# Designing a nanobody against a TetR-like C-terminal domain

The target is a TetR-like C-terminal domain-containing protein from Actinomycetes: MALPDTGDLESDLRAVLRGTVAALTEPATDRLQRAITAEIQTDLVVADELVYRLLRPQLDATAARITAGVQAGQAGESVNPQLAAELLFGPVFHRWLLRTGPLDDEFADGVLAMVLAGLRPR

The starting nanobody, numbered sequentially like the target, is: QVQLVESGGGSVQPGESLRLSCQASGRGFSIMVMAWYRQAPGKQRELVARILGSSFIEYGDSAWGRFTISRDNTRNTVYLQMTSLNVEDTAVYYCNGLQLGNFFGGKGDEYWGRGTQVTVSS

Here is the predicted structure of the unmutated complex.
């Protein structure tokens, strides 16, 4: 699994994060994802399969895209790509899960802006 | 790849019970959403039941109260227990499996069995 690499880190991460918001706000996907989330709270075997087969590859692909951005001078060398990937998706999942506010492109862009501020070259 | 093979179909009289089984081969059964669909002659295929686990079970209108879906992840098998059968339940019953494409509910691959005939007649 690999994220698109257009040569512009911000644009590539924006597309991924907005795509995630679009998927989670689609009614059938929303229902399925909530069912999966509930199932993993009580079934460790299912939870381990989901982390290994789905979540870890998505986090790794995002971290790899950020690492490429470091190599291209679009992010600082001291950046932790795995943490940055988690910070991109964490607030989206939190808002989706707990229904704390509108889940939309404006929220995704705000999350991205905060993460990108932490990724700036020094 | 996943292969789905149904069994347990046959001819029964009204009021009788029948149990369908679907054996899945391949990886990822425990995180696959499994379902039974049916198609009666001259009718559109319709959902009978769908399951991920104890937190996600759905029944179609025609099955509610009479049919029970369950799964055994150690045997890679999903079941449909049908009771109080009537002539309107006559159909080909299909096993269906849906894999997620990513952790946040992206679409993955969908698999269908070849079907098993259930015939209810006096």
């Amino acid at each position: 699994m690999a994220l698109p690499d257009t040569g512009d880190l911000e644009s590539d991460l924006r597309a991924v994060l907005r795509g995630t918001v679009a998927a989670l706000t689609e009614p059938a996907t929303d229902r399925l994802q909530r069912a999966i989330t509930a199932e993993i709270q009580t079934d460790l075997v299912v939870a381990d399969e989901l982390v290994y087969r789905l979540l870890r590859p998505q986090l790794d692909a995002t971290a790899a895209r950020i690492t490429a951005g470091v190599q291209a001078g679009q992010a600082g060398e001291s950046v932790n790509p795995q943490l940055a990937a988690e910070l991109l998706f964490g607030p989206v999942f939190h808002r989706w899960l707990l229904r704390t506010g509108p889940l939309d492109d404006e929220f995704a862009d705000g999350v991205l802006a905060m993460v990108l501020a932490g990724l700036r070259p020094r | 790849q996943v292969q789905l093979v149904e069994s347990g179909g046959g001819s029964v009289q009204p009021g009788e019970s029948l149990r369908l089984s679907c054996q899945a081969s391949g990886r990822g059964f425990s995180i696959m959403v499994m379902a039974w669909y049916r198609q009666a002659p001259g009718k559109q295929r319709e959902l009978v039941a769908r399951i991920l686990g104890s937190s996600f079970i759905e029944y179609g209108d025609s099955a509610w109260g009479r049919f029970t879906i369950s799964r055994d992840n150690t045997r890679n098998t999903v079941y449909l227990q049908m009771t109080s059968l009537n002539v309107e339940d006559t159909a080909v019953y299909y096993c269906n499996g849906l894999q997620l494409g990513n952790f946040f509910g992206g679409k993955g691959d969908e698999y269908w069995g070849r079907g098993t005939q259930v015939t209810v007649s006096s």

All structures and outcomes here are computed predictions, not laboratory measurements.

## Mutant 1

L52F in CDR2 and F104Y in CDR3 are together predicted to be advantageous. Leu52 rested against the target's Ile36, and the larger Phe52 also reaches Glu39. Tyr104 keeps the old ring's contacts with target residues Thr20, Gln58, Phe89 and Phe93, and adds Leu55. Broader packing probably helps, although neither replacement can be credited alone. This mutant becomes the working design.

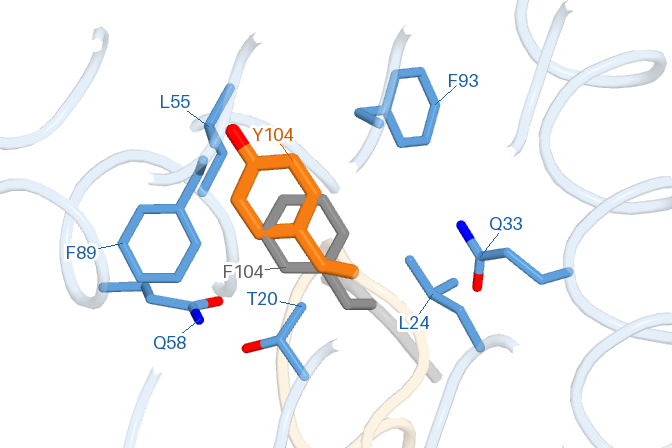
F104Y beside target Thr20, Leu55, Gln58, Phe89 and Phe93, with the old side chain gray, the new one orange and the target's residues blue. Only one of the repeated predictions is pictured each time, with dashes for its possible hydrogen bonds; the text counts only contacts that most of the models share.

## Mutant 2

With I31T in CDR1 and Y104N, predicted binding is greatly reduced. Thr31 still meets the target's Glu49 and Leu50 but loses Arg53 and Leu54. Asn104 only grazes the target, leaving Leu55, Phe89 and Phe93 behind. Small polar side chains seem poor substitutes on these largely hydrophobic surfaces.

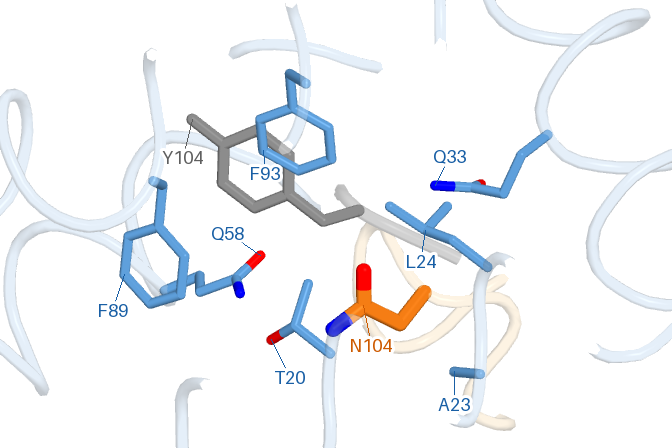
Y104N near target Thr20, Gln58, Phe89 and Phe93.

## Mutant 3

The combination of S55N in CDR2 and Y104M comes out behind in the prediction. Ser55 hydrogen-bonded to the target's Glu39, whereas Asn55 finds no stable partner. Met104 is hydrophobic but lacks a broad ring, and retains only target Thr20 and Phe93. Either loss could account for the result.

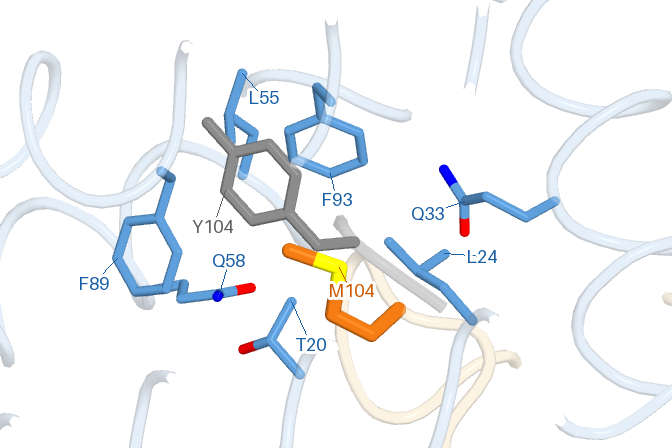
Y104M among target Thr20, Leu55, Phe89 and Phe93.

## Mutant 4

V33I in CDR1, S55D and F103L in CDR3 are predicted to be highly damaging. Ile33 touches the target's Leu32 as valine did. Asp55 gives up the hydrogen bond to target Glu39, whose negative charge may repel it. Leu103 still packs against target Leu50, Leu54 and Leu55, but the backbone hydrogen bond to Gln58 disappears. These modest changes do not fully explain so large a decline.

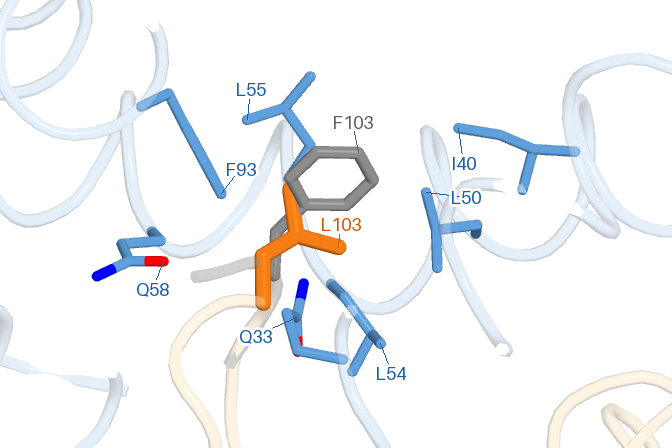
F103L beside target Leu50, Leu54, Leu55 and Gln58.

## Mutant 5

On introducing I31V and Y104G, the modelled interface deteriorates sharply. Val31 picks up the target's Val46 but loses Arg53 and Leu54. Gly104 has no side chain to fill the space the tyrosine occupied, and may also loosen the loop: neighbouring Phe103 trades its backbone hydrogen bond to target Gln33 for one to Leu54.

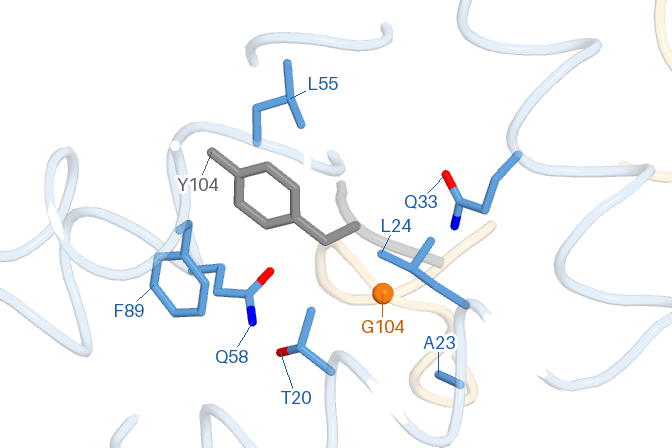
Y104G near target Thr20, Leu55, Gln58 and Phe89.

## Mutant 6

A mutant carrying E58Y in CDR2 and Y104L is expected to be a weaker binder. Glu58 formed a salt bridge with the target's Arg31, and the uncharged Tyr58 makes no lasting contact. Leu104 preserves packing with target Thr20, Phe89 and Phe93, but not Leu55 or Gln58. Both electrostatics and packing may suffer.

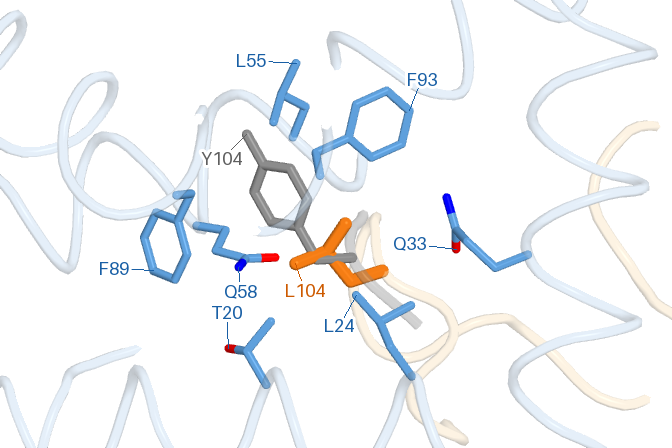
Y104L among target Thr20, Leu55, Phe89 and Phe93.

## Mutant 7

F52E with G106D in CDR3 falls far behind in the prediction. Phe52 lay against the target's Ile36 and Glu39, while Gly106 just brushed Ala23. The mutant cannot be placed reliably on the target, so its contacts are unknown. A carboxylate at binder position 52 would plausibly be ill suited to both a hydrophobic and an acidic neighbour.

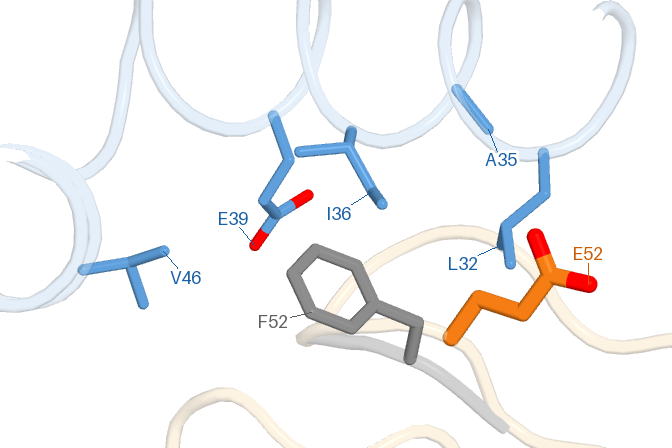
F52E, with the mutant laid onto the earlier pose, beside target Ile36 and Glu39.

## Mutant 8

Predicted binding is reduced by I31V, E58D and, in CDR3, L100T. Asp58 maintains the salt bridge to the target's Arg31. However, Val31 loses target Arg53 and Leu54, and Thr100 holds on to Ile36 but also lets go of Leu54. Thinner packing over that leucine may contribute.

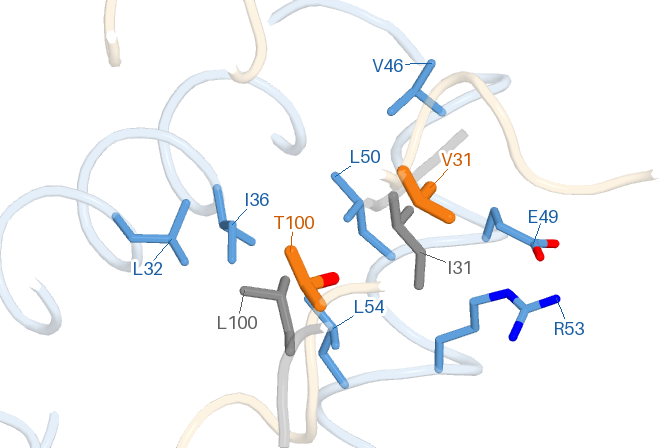
I31V and L100T around target Ile36, Leu50, Arg53 and Leu54.

## Mutant 9

The set S30K, I31E and G105A is predicted to be damaging. In CDR1, Lys30 packs against the target's Val46, which serine scarcely reached. Glu31 loses target Leu54 and brings a negative charge close to Glu49, a likely source of repulsion. In CDR3, Ala105 remains as peripheral as the glycine was.

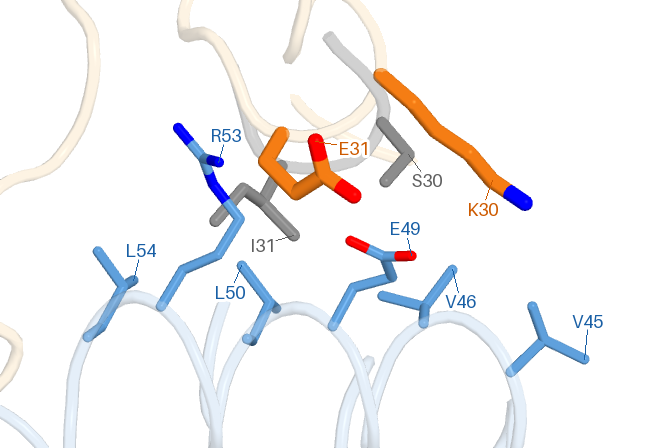
I31E and S30K near target Val46, Glu49, Arg53 and Leu54.

## Mutant 10

S54R in CDR2 and Y104L are predicted to be tolerated, with essentially no net change. Ser54 hydrogen-bonded to the target's Glu39; Arg54 keeps the backbone bond, forms salt bridges with Glu39 and Asp43, and hydrogen-bonds to Thr42. Leu104 gains target Ala23 and Leu24 but loses Leu55, Gln58 and Phe89. Charge pairing may offset the missing ring. The working design stays as it is.

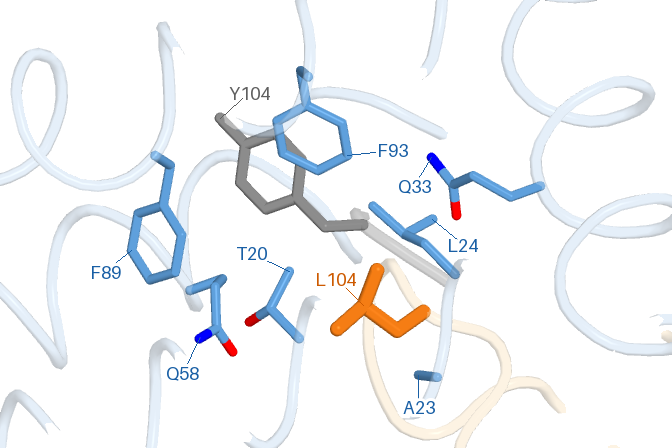
Y104L among target Thr20, Ala23, Leu24 and Phe93.

## Mutant 11

With R27Y in CDR1 and S55Y, predicted binding is about unchanged. Arg27 sat close to the target's similarly charged Arg53, and Tyr27 packs against it instead. Tyr55 rests on target Glu39, where serine made a hydrogen bond. Relieved repulsion and the lost bond may cancel, and neither replacement is kept.

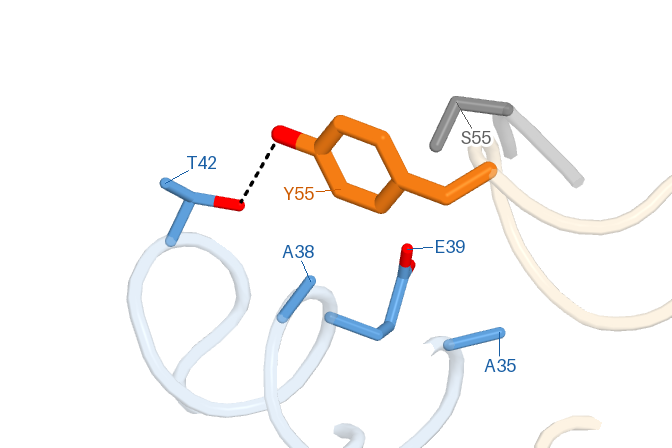
S55Y beside target Ala35, Ala38, Glu39 and Thr42.

## Mutant 12

R27H and N102Y, in CDR3, come out ahead in the prediction. His27, probably mostly neutral, packs against and hydrogen-bonds to the target's Arg53, replacing the like-charge pairing. Asn102 lay against target Gln58, whereas Tyr102 covers Ala23 and Thr29. The binder's pose also shifts, with Leu100 leaving target Leu54 and adding Leu32 and Gln33, so the gain may be spread across the interface. Both replacements enter the working design.

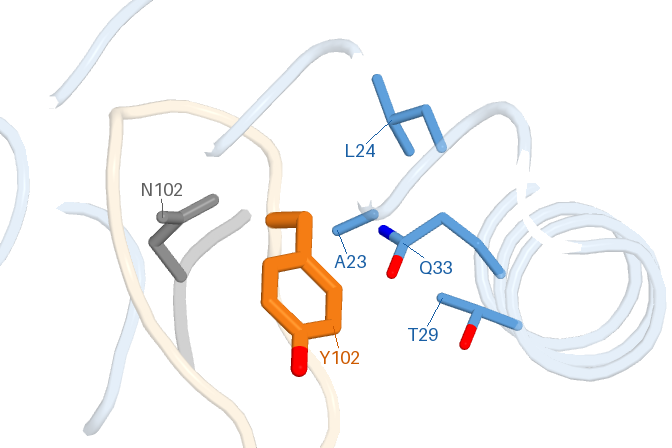
N102Y, with the old binder laid onto the new pose, near target Ala23, Leu24, Thr29 and Gln33.

## Mutant 13

The modelled interface improves with S30M, I31V and, in CDR3, G108A. Met30 extends along the target's Val45, Val46 and Glu49, an area serine barely reached. Val31 loses target Leu54 but retains Glu49, Leu50 and Arg53. Position 108 has no consistent contact before or after. Methionine's added packing is the likeliest explanation, though it is not tested alone. All three replacements are carried forward.

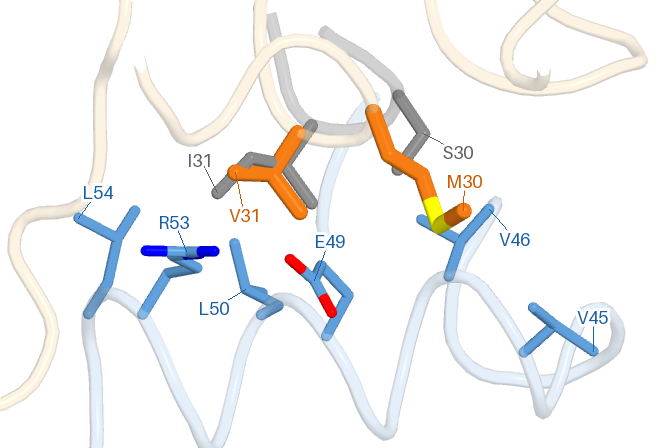
I31V and S30M along target Val45, Val46, Glu49, Leu50 and Arg53.

## Mutant 14

R50K in CDR2, Y104N and G105W give what is expected to be a much weaker binder. Lys50 no longer lies near the target's Arg31, as the like-charged Arg50 did. Asn104 keeps a backbone hydrogen bond to target Gln58 but forfeits the tyrosine's packing on Leu55, Gln58, Leu59 and Phe89. Trp105 reaches target Met1 and Gln58, well beyond the light touch of glycine, but apparently cannot compensate.

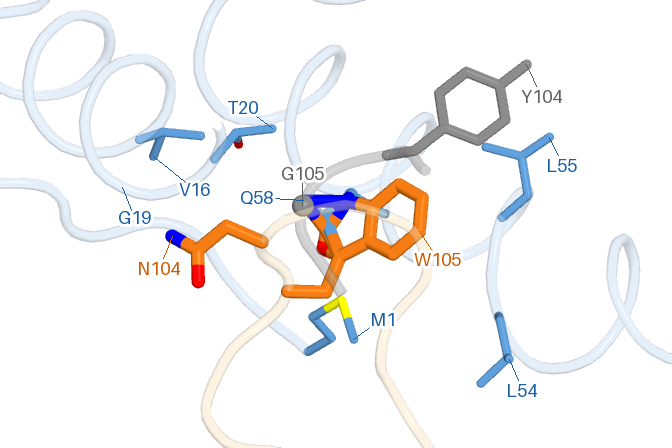
Y104N and G105W, with the old binder laid onto the new pose, near target Met1, Leu55 and Gln58.

## Mutant 15

G28D in CDR1, F103I and Y104F together reduce predicted binding. Asp28 forms a salt bridge with the target's Arg53, which glycine hardly touched. Yet Ile103 retains only target Leu55, losing Gln33, Leu50 and Phe93, and Phe104 loses Leu59 and Phe89. The lost packing seems to outweigh the new ion pair.

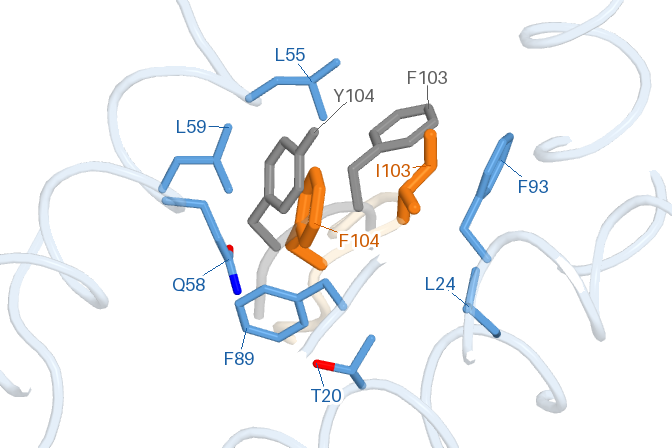
Y104F and F103I among target Leu55, Gln58, Leu59, Phe89 and Phe93.

## Mutant 16

With Q99P in CDR3 and Y104F, the modelled interface deteriorates greatly. Neither Gln99 nor Pro99 has a persistent target contact. Phe104 packs against the same residues as tyrosine but loses the backbone hydrogen bond to the target's Gln58. The contacts explain little of the decline; proline may distort the loop, but its effect cannot be separated from removal of the hydroxyl.

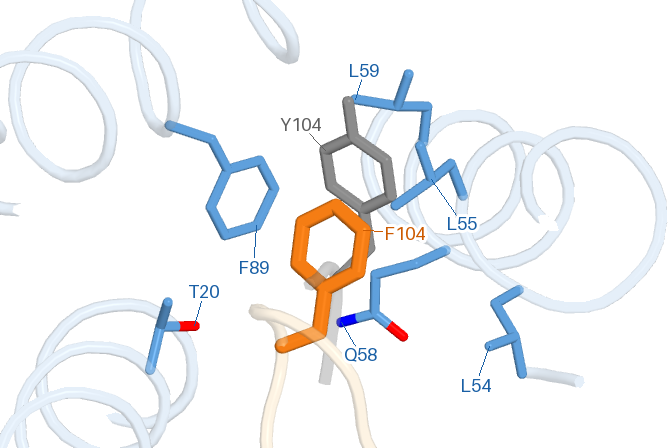
Y104F, with the old binder laid onto the new pose, beside target Leu55, Gln58, Leu59 and Phe89.

## What the predictions favor

The best design is mutant 13, which carries R27H, S30M, I31V, L52F, N102Y, F104Y and G108A. Its interface is confidently modelled, and it is expected to be a much stronger binder than the starting nanobody.

Its sequence is: QVQLVESGGGSVQPGESLRLSCQASGHGFMVMVMAWYRQAPGKQRELVARIFGSSFIEYGDSAWGRFTISRDNTRNTVYLQMTSLNVEDTAVYYCNGLQLGYFYGGKADEYWGRGTQVTVSS

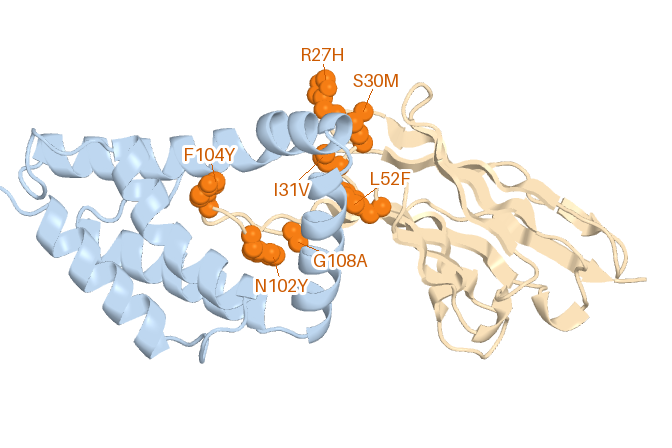
The final complex, with the target pale blue, the binder pale orange and side chains that differ from the start as orange spheres.

Against this mainly helical surface, the predictions favor an aromatic CDR3. Tyr102 covers target Ala23, Leu24 and Thr29; Phe103 meets Gln33, Leu50, Leu55 and Phe93; and Tyr104 meets Leu55, Gln58, Leu59 and Phe89. The loop's backbone hydrogen-bonds to target Gln33 and Gln58, while the binder's Leu100 packs on Leu32 and Ile36.

In CDR1, they favor hydrophobic side chains at 30 and 31, over target Val45, Val46 and Leu50, and histidine at 27 beside target Arg53. In CDR2, they favor Phe52 against target Ile36, hydrogen-bond donors at 54 and 55 for target Glu39, and an acid at 58 for target Arg31.

Since every mutant combines replacements, the warnings for individual positions are inferences. The predictions disfavor small or small polar side chains at binder position 104, loss of the ring at 103, proline at 99, and acids at 31, 52 or 55, which face the target's own glutamates.